# Mutating a nanobody against a Pyrobaculum PaREP1 protein

The target is a PaREP1 domain containing protein from Pyrobaculum.

Target sequence: MDIVGILRRGDPREIREALAEVHRQKSFSLADSEYFREELKNAARYHAYHIALMSVILPEVEVDEDSVTGLDYRLAKAFKEAAQRCQGLSIAVEDEFFKMVVEELDALLRSLCAQPSVNSV

Starting nanobody, numbered sequentially: EVQLVESGGGLVQPGGSLRLSCAASGVTLGPTFMGWFRQAPGKGREFVATHFSFGGDGRTNYADSVKGRFTISRDNAGNSVYLQMNSLRAEDTAVYYCLFFEGDLKDPSSSEYYWGQGTQVTVSS

The predicted pose of the binder on its target:
């Protein structure tokens, strides 16, 4: 398993499977390295940027909220609403990777809500 | 003025391939994201693929319906994005739109996004 390649591609489904395998093996020393943690955090941050982009263009796009990609669109809707009210995200996720994505989305919200132009979203 | 020109659409049989191109002009800074969306008759516009260009690394995202069949790529020198579409199906029939997003998502007041005019893809036997 090329864990760094998986993290660099940034596909949440591949990352979920890789994280599950890492946890099952317990002897996978890369999982404890700072490099692994930073790459995983970067993967979550870039996926949060994808969701933030979707939130900006949501009025012009149609979403199947029940699909496998439906979580991305549910998060995008929640992010847009949270940004309009300058509140934290109120959506719960079970997936380890998506918990990190939510953390990155909350960081974006704090940054956006510290600036005067955010309230016009 | 930013202008986006899509090309490469056409009529193709199921199982066939097409390569779409989108060229941007009038940009001051290179866009943060480039991407493809599509709109089938009687439906809303839907996400297909995006390419993010932060920190020198490219990151891609795909809709479930196209993953493994479509590949987005970017010409860093030319402000162009491409969509290689393989194993085409009838449900891929749509007008395909290019999206450019320029600026910083952390500062929306300095950020702009632009749609192209679209290119028709028709998959039929």
């Amino acid at each position: 398993m090329d864990i760094v390649g998986i993290l660099r591609r940034g596909d949440p489904r591949e990352i979920r499977e890789a994280l599950a395998e890492v946890h099952r093996q317990k002897s996978f020393s890369l999982a404890d390295s700072e490099y692994f943690r930073e790459e995983l955090k970067n993967a979550a941050r870039y996926h949060a940027y994808h969701i933030a982009l979707m939130s900006v263009i949501l009025p012009e796009v149609e979403v199947d909220e029940d699909s496998v990609t439906g979580l991305d669109y549910r998060l995008a809707k929640a992010f847009k609403e949270a940004a309009q009210r300058c509140q934290g995200l109120s959506i719960a996720v079970e997936d380890e990777f998506f918990k990190m994505v939510v953390e990155e989305l909350d960081a974006l919200l704090r940054s956006l809500c510290a600036q005067p132009s955010v309230n016009s979203v | 003025e930013v202008q986006l020109v899509e090309s490469g659409g056409g009529l193709v049989q199921p199982g066939g391939s097409l390569r779409l191109s989108c060229a941007a002009s009038g940009v001051t800074l290179g866009p943060t994201f480039m991407g493809w969306f599509r709109q089938a008759p009687g439906k809303g516009r839907e996400f297909v693929a995006t390419h993010f260009s932060f920190g020198g690394d490219g990151r891609t995202n795909y809709a479930d319906s196209v993953k493994g069949r479509f590949t987005i790529s970017r010409d860093n020198a030319g402000n162009s994005v491409y969509l290689q579409m393989n194993s085409l199906r009838a449900e891929d029939t749509a007008v395909y739109y290019c999206l450019f997003f320029e600026g910083d998502l952390k500062d929306p007041s300095s950020s702009e996004y632009y749609w192209g005019q679209g290119t028709q893809v028709t998959v039929s036997s």

All structures here are predicted, and every binding outcome is computed from them rather than measured.

## 1. Positions 52 and 54

Mutant Phe52→Leu with Phe54→Leu; predicted target binding is enhanced. In the binder's CDR2, Phe52 rests on target Tyr49 and Phe54 on target Tyr46. Each leucine touches both tyrosines, and Leu52 also reaches target His50. Smaller, flexible side chains may fit these aromatic rings more closely. This variant becomes the incumbent, the best design so far.

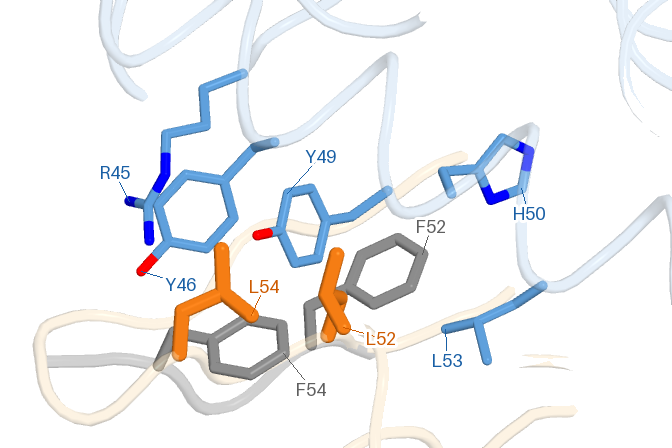
Phe52→Leu and Phe54→Leu beside target Tyr46, Tyr49 and His50, with old side chains gray, new ones orange and target residues blue. These views use one predicted model apiece and draw its polar contacts as dashes; the text follows the consensus of the predictions, so the two can differ.

## 2. Positions 56 and 59

With Gly56→Arg and Arg59→Leu in place, the binder is predicted to fall far short of the incumbent. In CDR2, Arg59 packs against target Arg8 and hydrogen-bonds to its backbone; leucine keeps only a contact with target Tyr46. The new Arg56 forms a salt bridge with target Glu39 but sits near the positive Arg8. Either mutation could be responsible, and both are dropped.

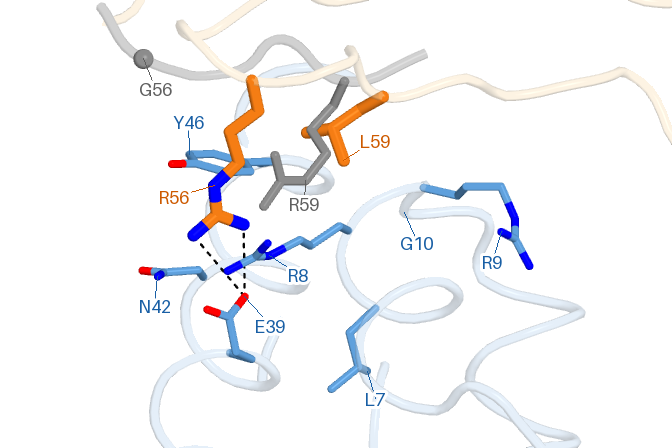
Arg59→Leu and Gly56→Arg near target Arg8, Glu39 and Tyr46.

## 3. Positions 52, 56 and 105

The Leu52→Ile, Gly56→Trp and Leu105→Ser variant, modelled in complex with the target, is seemingly a weaker binder. Ile52 keeps leucine's partners, and Trp56 finds no lasting contact. In CDR3, Leu105 covers target Tyr49 and Leu53, whereas serine only grazes Tyr49. That lost hydrophobic cover is a plausible cost, and the incumbent stays.

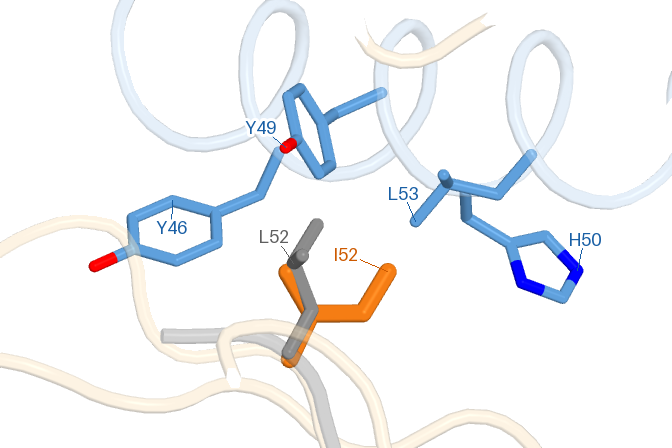
Leu52→Ile against target Tyr46, Tyr49, His50 and Leu53.

## 4. Positions 52 and 54

It would seem that Leu52→Val with Leu54→Val leaves predicted affinity lower. Val54 still meets target Tyr46 and Tyr49, adding a backbone hydrogen bond to the former. Val52, however, loses both tyrosines and touches only target His50, suggesting that it is too short. The leucines remain.

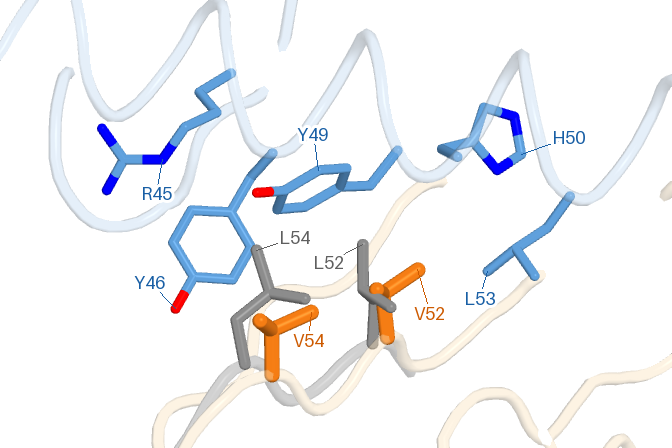
Leu52→Val and Leu54→Val facing target Tyr46, Tyr49 and His50.

## 5. Positions 33 and 52

Mutant Phe33→Leu with Leu52→Phe; predicted binding is diminished. In CDR1, Leu33 meets target Leu53 just as phenylalanine does. Phe52 trades target His50 for Leu53, while framework Phe47 slips off target His50 and Met54 and framework Asn61 loses its hydrogen bond to target His47. The pair may unsettle the neighboring framework, and it is discarded.

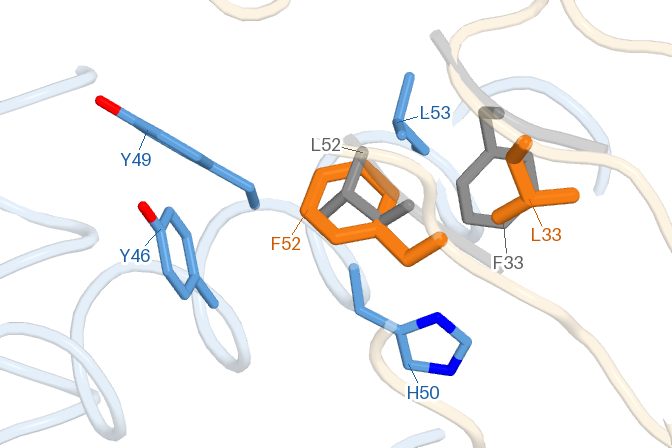
Leu52→Phe and Phe33→Leu near target Tyr49, His50 and Leu53.

## 6. Positions 52 and 54

With Leu52→Tyr and Leu54→Phe in place, the modelled binder appears to underperform the incumbent. Tyr52 lacks leucine's contact with target His50, and Phe54 gives up target Tyr49. As in the starting design, two rings seem to fit this surface less well than two leucines, which are retained.

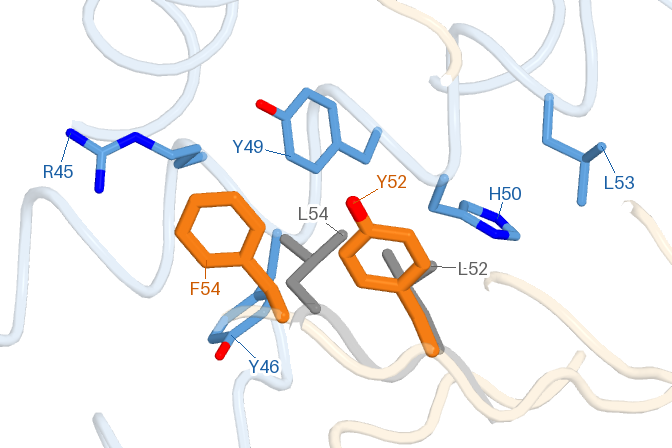
Leu52→Tyr and Leu54→Phe alongside target Tyr46, Tyr49 and His50.

## 7. Positions 56 and 105

The Gly56→Arg and Leu105→Val variant, as modelled, seems no different as a binder. Val105 preserves the hydrophobic packing on target Tyr49 and Leu53, and this time Arg56 has no stable partner. Its apparent harmlessness here points toward Arg59→Leu as the larger problem in variant 2. The incumbent is unchanged.

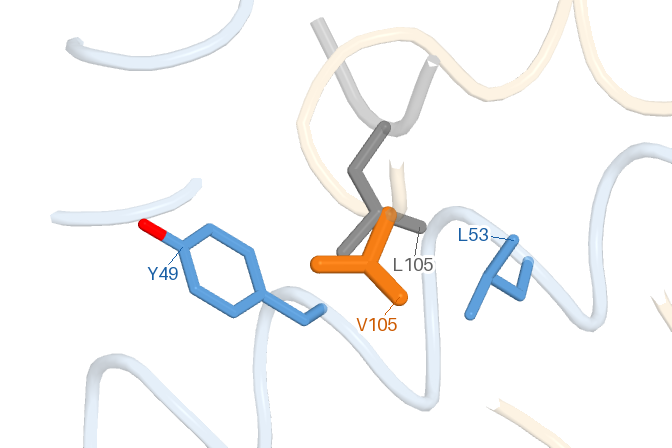
Leu105→Val next to target Tyr49 and Leu53.

## 8. Positions 57 and 101

Asp57→Thr with Phe101→Ser leaves predicted affinity much lower. In CDR2, Thr57 exchanges a salt bridge with target Arg8 for a hydrogen bond to target Tyr46. In CDR3, Phe101 covers target Leu53 and Val56, but serine hardly reaches Leu53. Losing a charge pair and hydrophobic cover together probably explains the fall, though their shares are unknown. Neither mutation is kept.

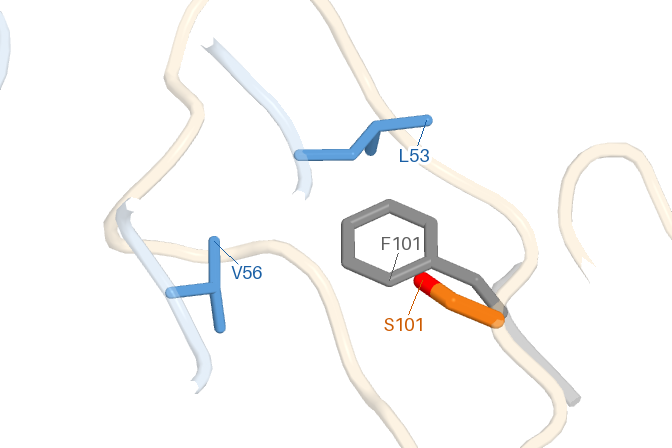
Phe101→Ser opposite target Leu53 and Val56.

## 9. Position 59

Mutant Arg59→Asp; predicted binding is sharply diminished. An acid might seem a natural partner for target Arg8, yet no salt bridge forms. Asp59 touches target Gly10 and Tyr46 but loses arginine's packing and backbone hydrogen bond at Arg8, and binder Phe47 leaves target His50 and Met54. Local fit seems to outweigh simple charge matching, so Arg59 stays.

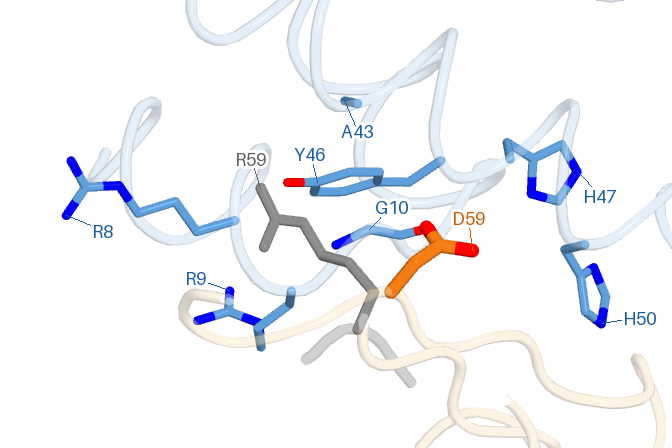
Arg59→Asp among target Arg8, Gly10 and Tyr46.

## 10. Position 33

With Phe33→Tyr in place, the binder is predicted to outbind the incumbent. The ring still lies on target Leu53 and now also packs against target His50, with which it forms a hydrogen bond. The added hydroxyl likely supplies a polar partner without sacrificing hydrophobic contact. This variant is the new incumbent.

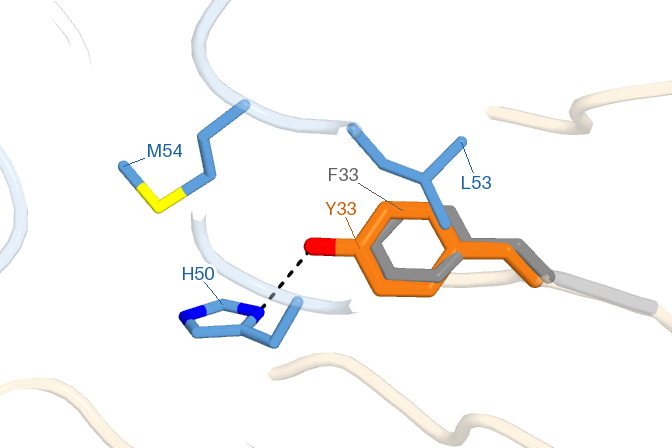
Phe33→Tyr beside target His50, Leu53 and Met54.

## 11. Positions 32, 109 and 113

The Thr32→Asn, Ser109→Ile and Tyr113→Val variant, modelled with the target, is seemingly a stronger binder. CDR1 position 32 makes no lasting contact before or after. In CDR3, Ile109 reaches target Phe79 and Ala83, a hydrophobic patch that serine leaves unused. Val113 keeps target Ile57 but gives up Val56 and Glu60, while the backbone of binder framework Arg45 shifts its hydrogen bonding from target Glu62 to Glu60. Both the new patch and the shift may help. All three mutations join the incumbent.

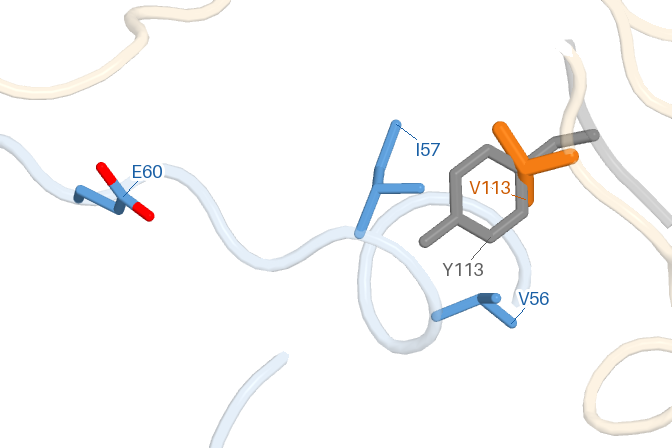
Tyr113→Val near target Val56, Ile57 and Glu60.

## 12. Positions 33, 101 and 109

It would seem that Tyr33→Leu, Phe101→Ser and Ile109→Tyr leave predicted affinity lower. Tyr109 keeps isoleucine's partners, adds target Val56 and Leu112, and hydrogen-bonds to target Ser55. But Leu33 loses target His50, and Ser101 abandons target Leu53, Val56 and Ile57. These losses may mask any benefit from Tyr109, and the set is dropped.

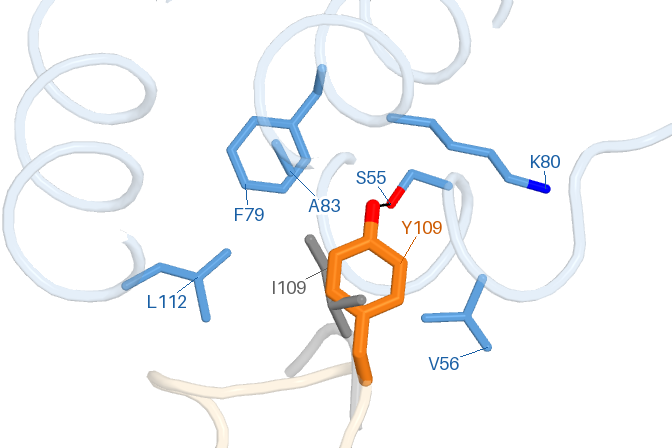
Ile109→Tyr among target Ser55, Val56, Phe79, Ala83 and Leu112.

## 13. Position 107

Mutant Asp107→Asn; predicted binding is diminished. This CDR3 residue touches target Leu112 with or without its charge. Elsewhere, binder Phe37 loses target Pro59, and binder Arg45 loses some backbone hydrogen bonding to target Glu60. The local contacts do not explain the result, and Asp107 is retained.

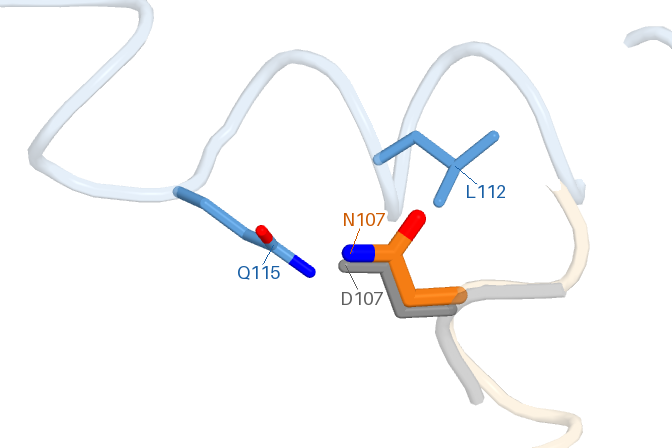
Asp107→Asn by target Leu112 and Gln115.

## 14. Position 113

With Val113→Ile in place, the binder is expected to underperform the incumbent. The larger side chain moves from target Ile57 to Val56, and binder Phe101 also loses Ile57. Even one extra carbon may disturb the packing around that target residue, so Val113 stays.

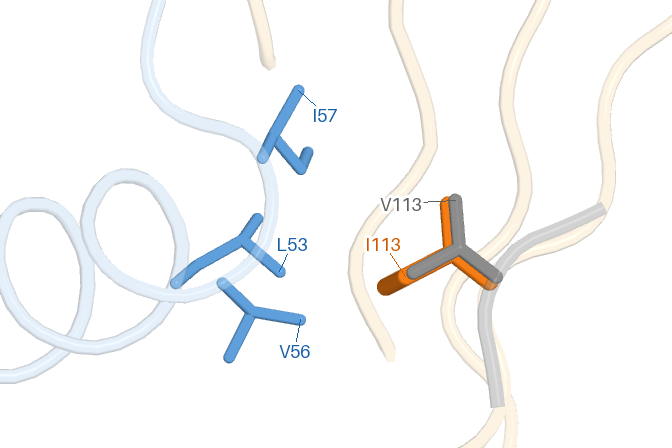
Val113→Ile against target Val56 and Ile57.

## 15. Positions 55, 101 and 108

The Gly55→Asp, Phe101→Lys and Pro108→Ile variant, modelled in the complex, seems to bind about as well as the incumbent. CDR2 position 55 remains without a steady partner. Lys101 loses target Ile57 but still covers Leu53 and Val56, presumably with the hydrocarbon stretch that serine lacks. In CDR3, Ile108 keeps proline's contacts with target Ala52, Leu53 and Leu112, though not Leu108. None of these mutations is adopted.

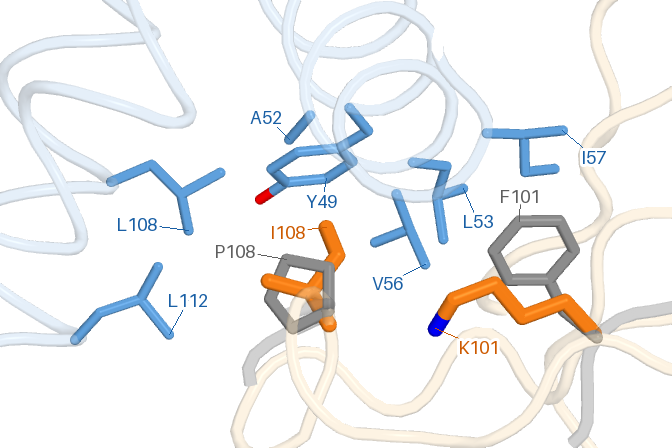
Pro108→Ile and Phe101→Lys over target Ala52, Leu53, Val56 and Leu112.

## 16. Positions 33 and 59

It would seem that Tyr33→Thr with Arg59→His leaves predicted affinity about where it was. Thr33 holds target Leu53 but loses His50, and His59 exchanges target Arg8 for Gly10 while staying on Tyr46. The contacts do not explain this tolerance, but it shows that neither lost hydrogen bond is indispensable in the models. The incumbent stands.

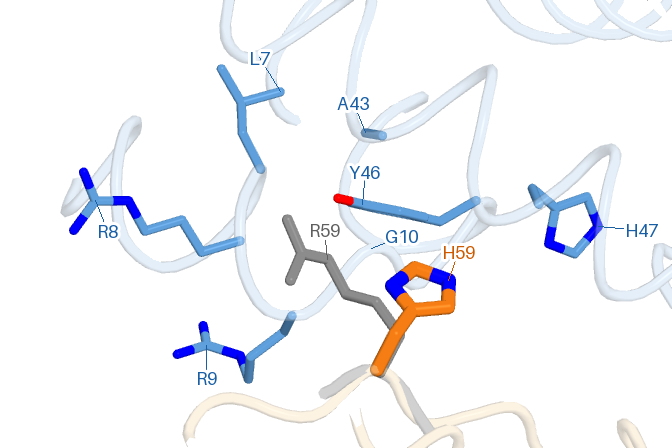
Arg59→His near target Arg8, Gly10 and Tyr46.

## 17. Positions 108 and 113

Mutant Pro108→Leu with Val113→Tyr; predicted binding is diminished. Proline nestles among target Ala52, Leu53, Leu108 and Leu112, whereas leucine meets only Leu53. Tyr113 regains target Val56 and Glu60, but the backbone of binder Arg45 lets go of Glu60. Poorer packing, the framework shift or both could be responsible, and the pair is dropped.

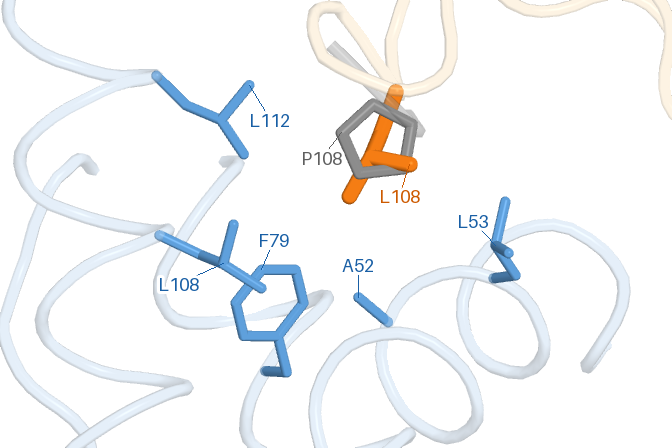
Pro108→Leu facing target Ala52, Leu53, Leu108 and Leu112.

## 18. Position 54

With Leu54→Ile in place, the binder is predicted to roughly match the incumbent. Isoleucine packs on target Tyr46 and Tyr49 as leucine does, though without the backbone hydrogen bond to Tyr46. Either aliphatic shape seems adequate, and Leu54 remains.

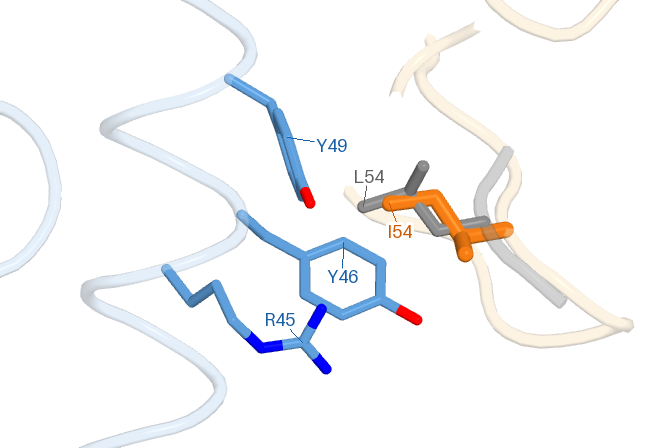
Leu54→Ile beside target Tyr46 and Tyr49.

## The final design and what the target wants

The best design is variant 11, which carries Thr32→Asn, Phe33→Tyr, Phe52→Leu, Phe54→Leu, Ser109→Ile and Tyr113→Val. It is predicted to bind far better than the starting nanobody, with a confidently modelled interface.

Final sequence: EVQLVESGGGLVQPGGSLRLSCAASGVTLGPNYMGWFRQAPGKGREFVATHLSLGGDGRTNYADSVKGRFTISRDNAGNSVYLQMNSLRAEDTAVYYCLFFEGDLKDPISSEVYWGQGTQVTVSS

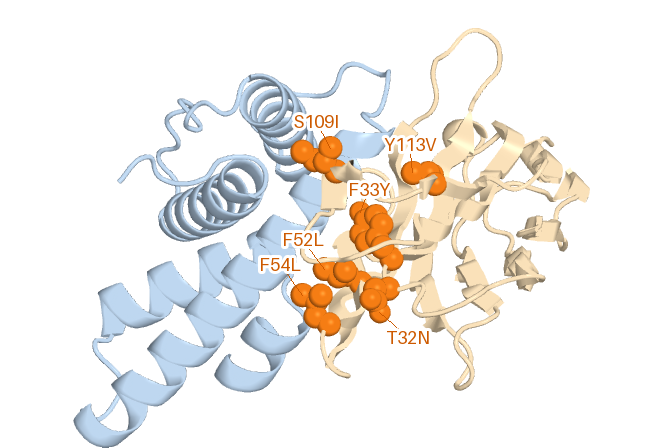
The final complex, with the target pale blue, the binder pale orange and side chains that differ from the start as orange spheres.

The predictions favor close hydrophobic packing along the helical target surface from Tyr46 to Ile57. Against target Tyr46 and Tyr49, they prefer leucine at binder position 52 and leucine or isoleucine at 54 over pairs of aromatics or valines. Tyrosine at binder position 33 improves on phenylalanine, apparently by engaging target His50.

In CDR3, the models favor side chains with enough hydrocarbon at 101 and 105 to cover target Leu53 and its neighbors. They also favor proline, or perhaps isoleucine, at 108, a hydrophobic residue at 109 for target Phe79 and Ala83, and a compact valine at 113 for target Ile57. Binder positions 32, 55 and 56 offer little direct contact.

The binder's unmutated framework also carries the modelled interface. Its Phe37, Phe47 and Trp115 provide packing, its Asp64 pairs with target Arg13, and its Lys67 pairs with target Asp11 and Glu14. Nearby, the predictions favor keeping binder Arg59, although histidine is tolerated alongside Thr33.

They argue against Asp59, Asn107 and Ile113 in the binder, each unfavorable on its own. Binder Leu33, Leu59, Ser101, Ser105 and Leu108 are also best avoided, though the evidence against them comes only from combined mutations.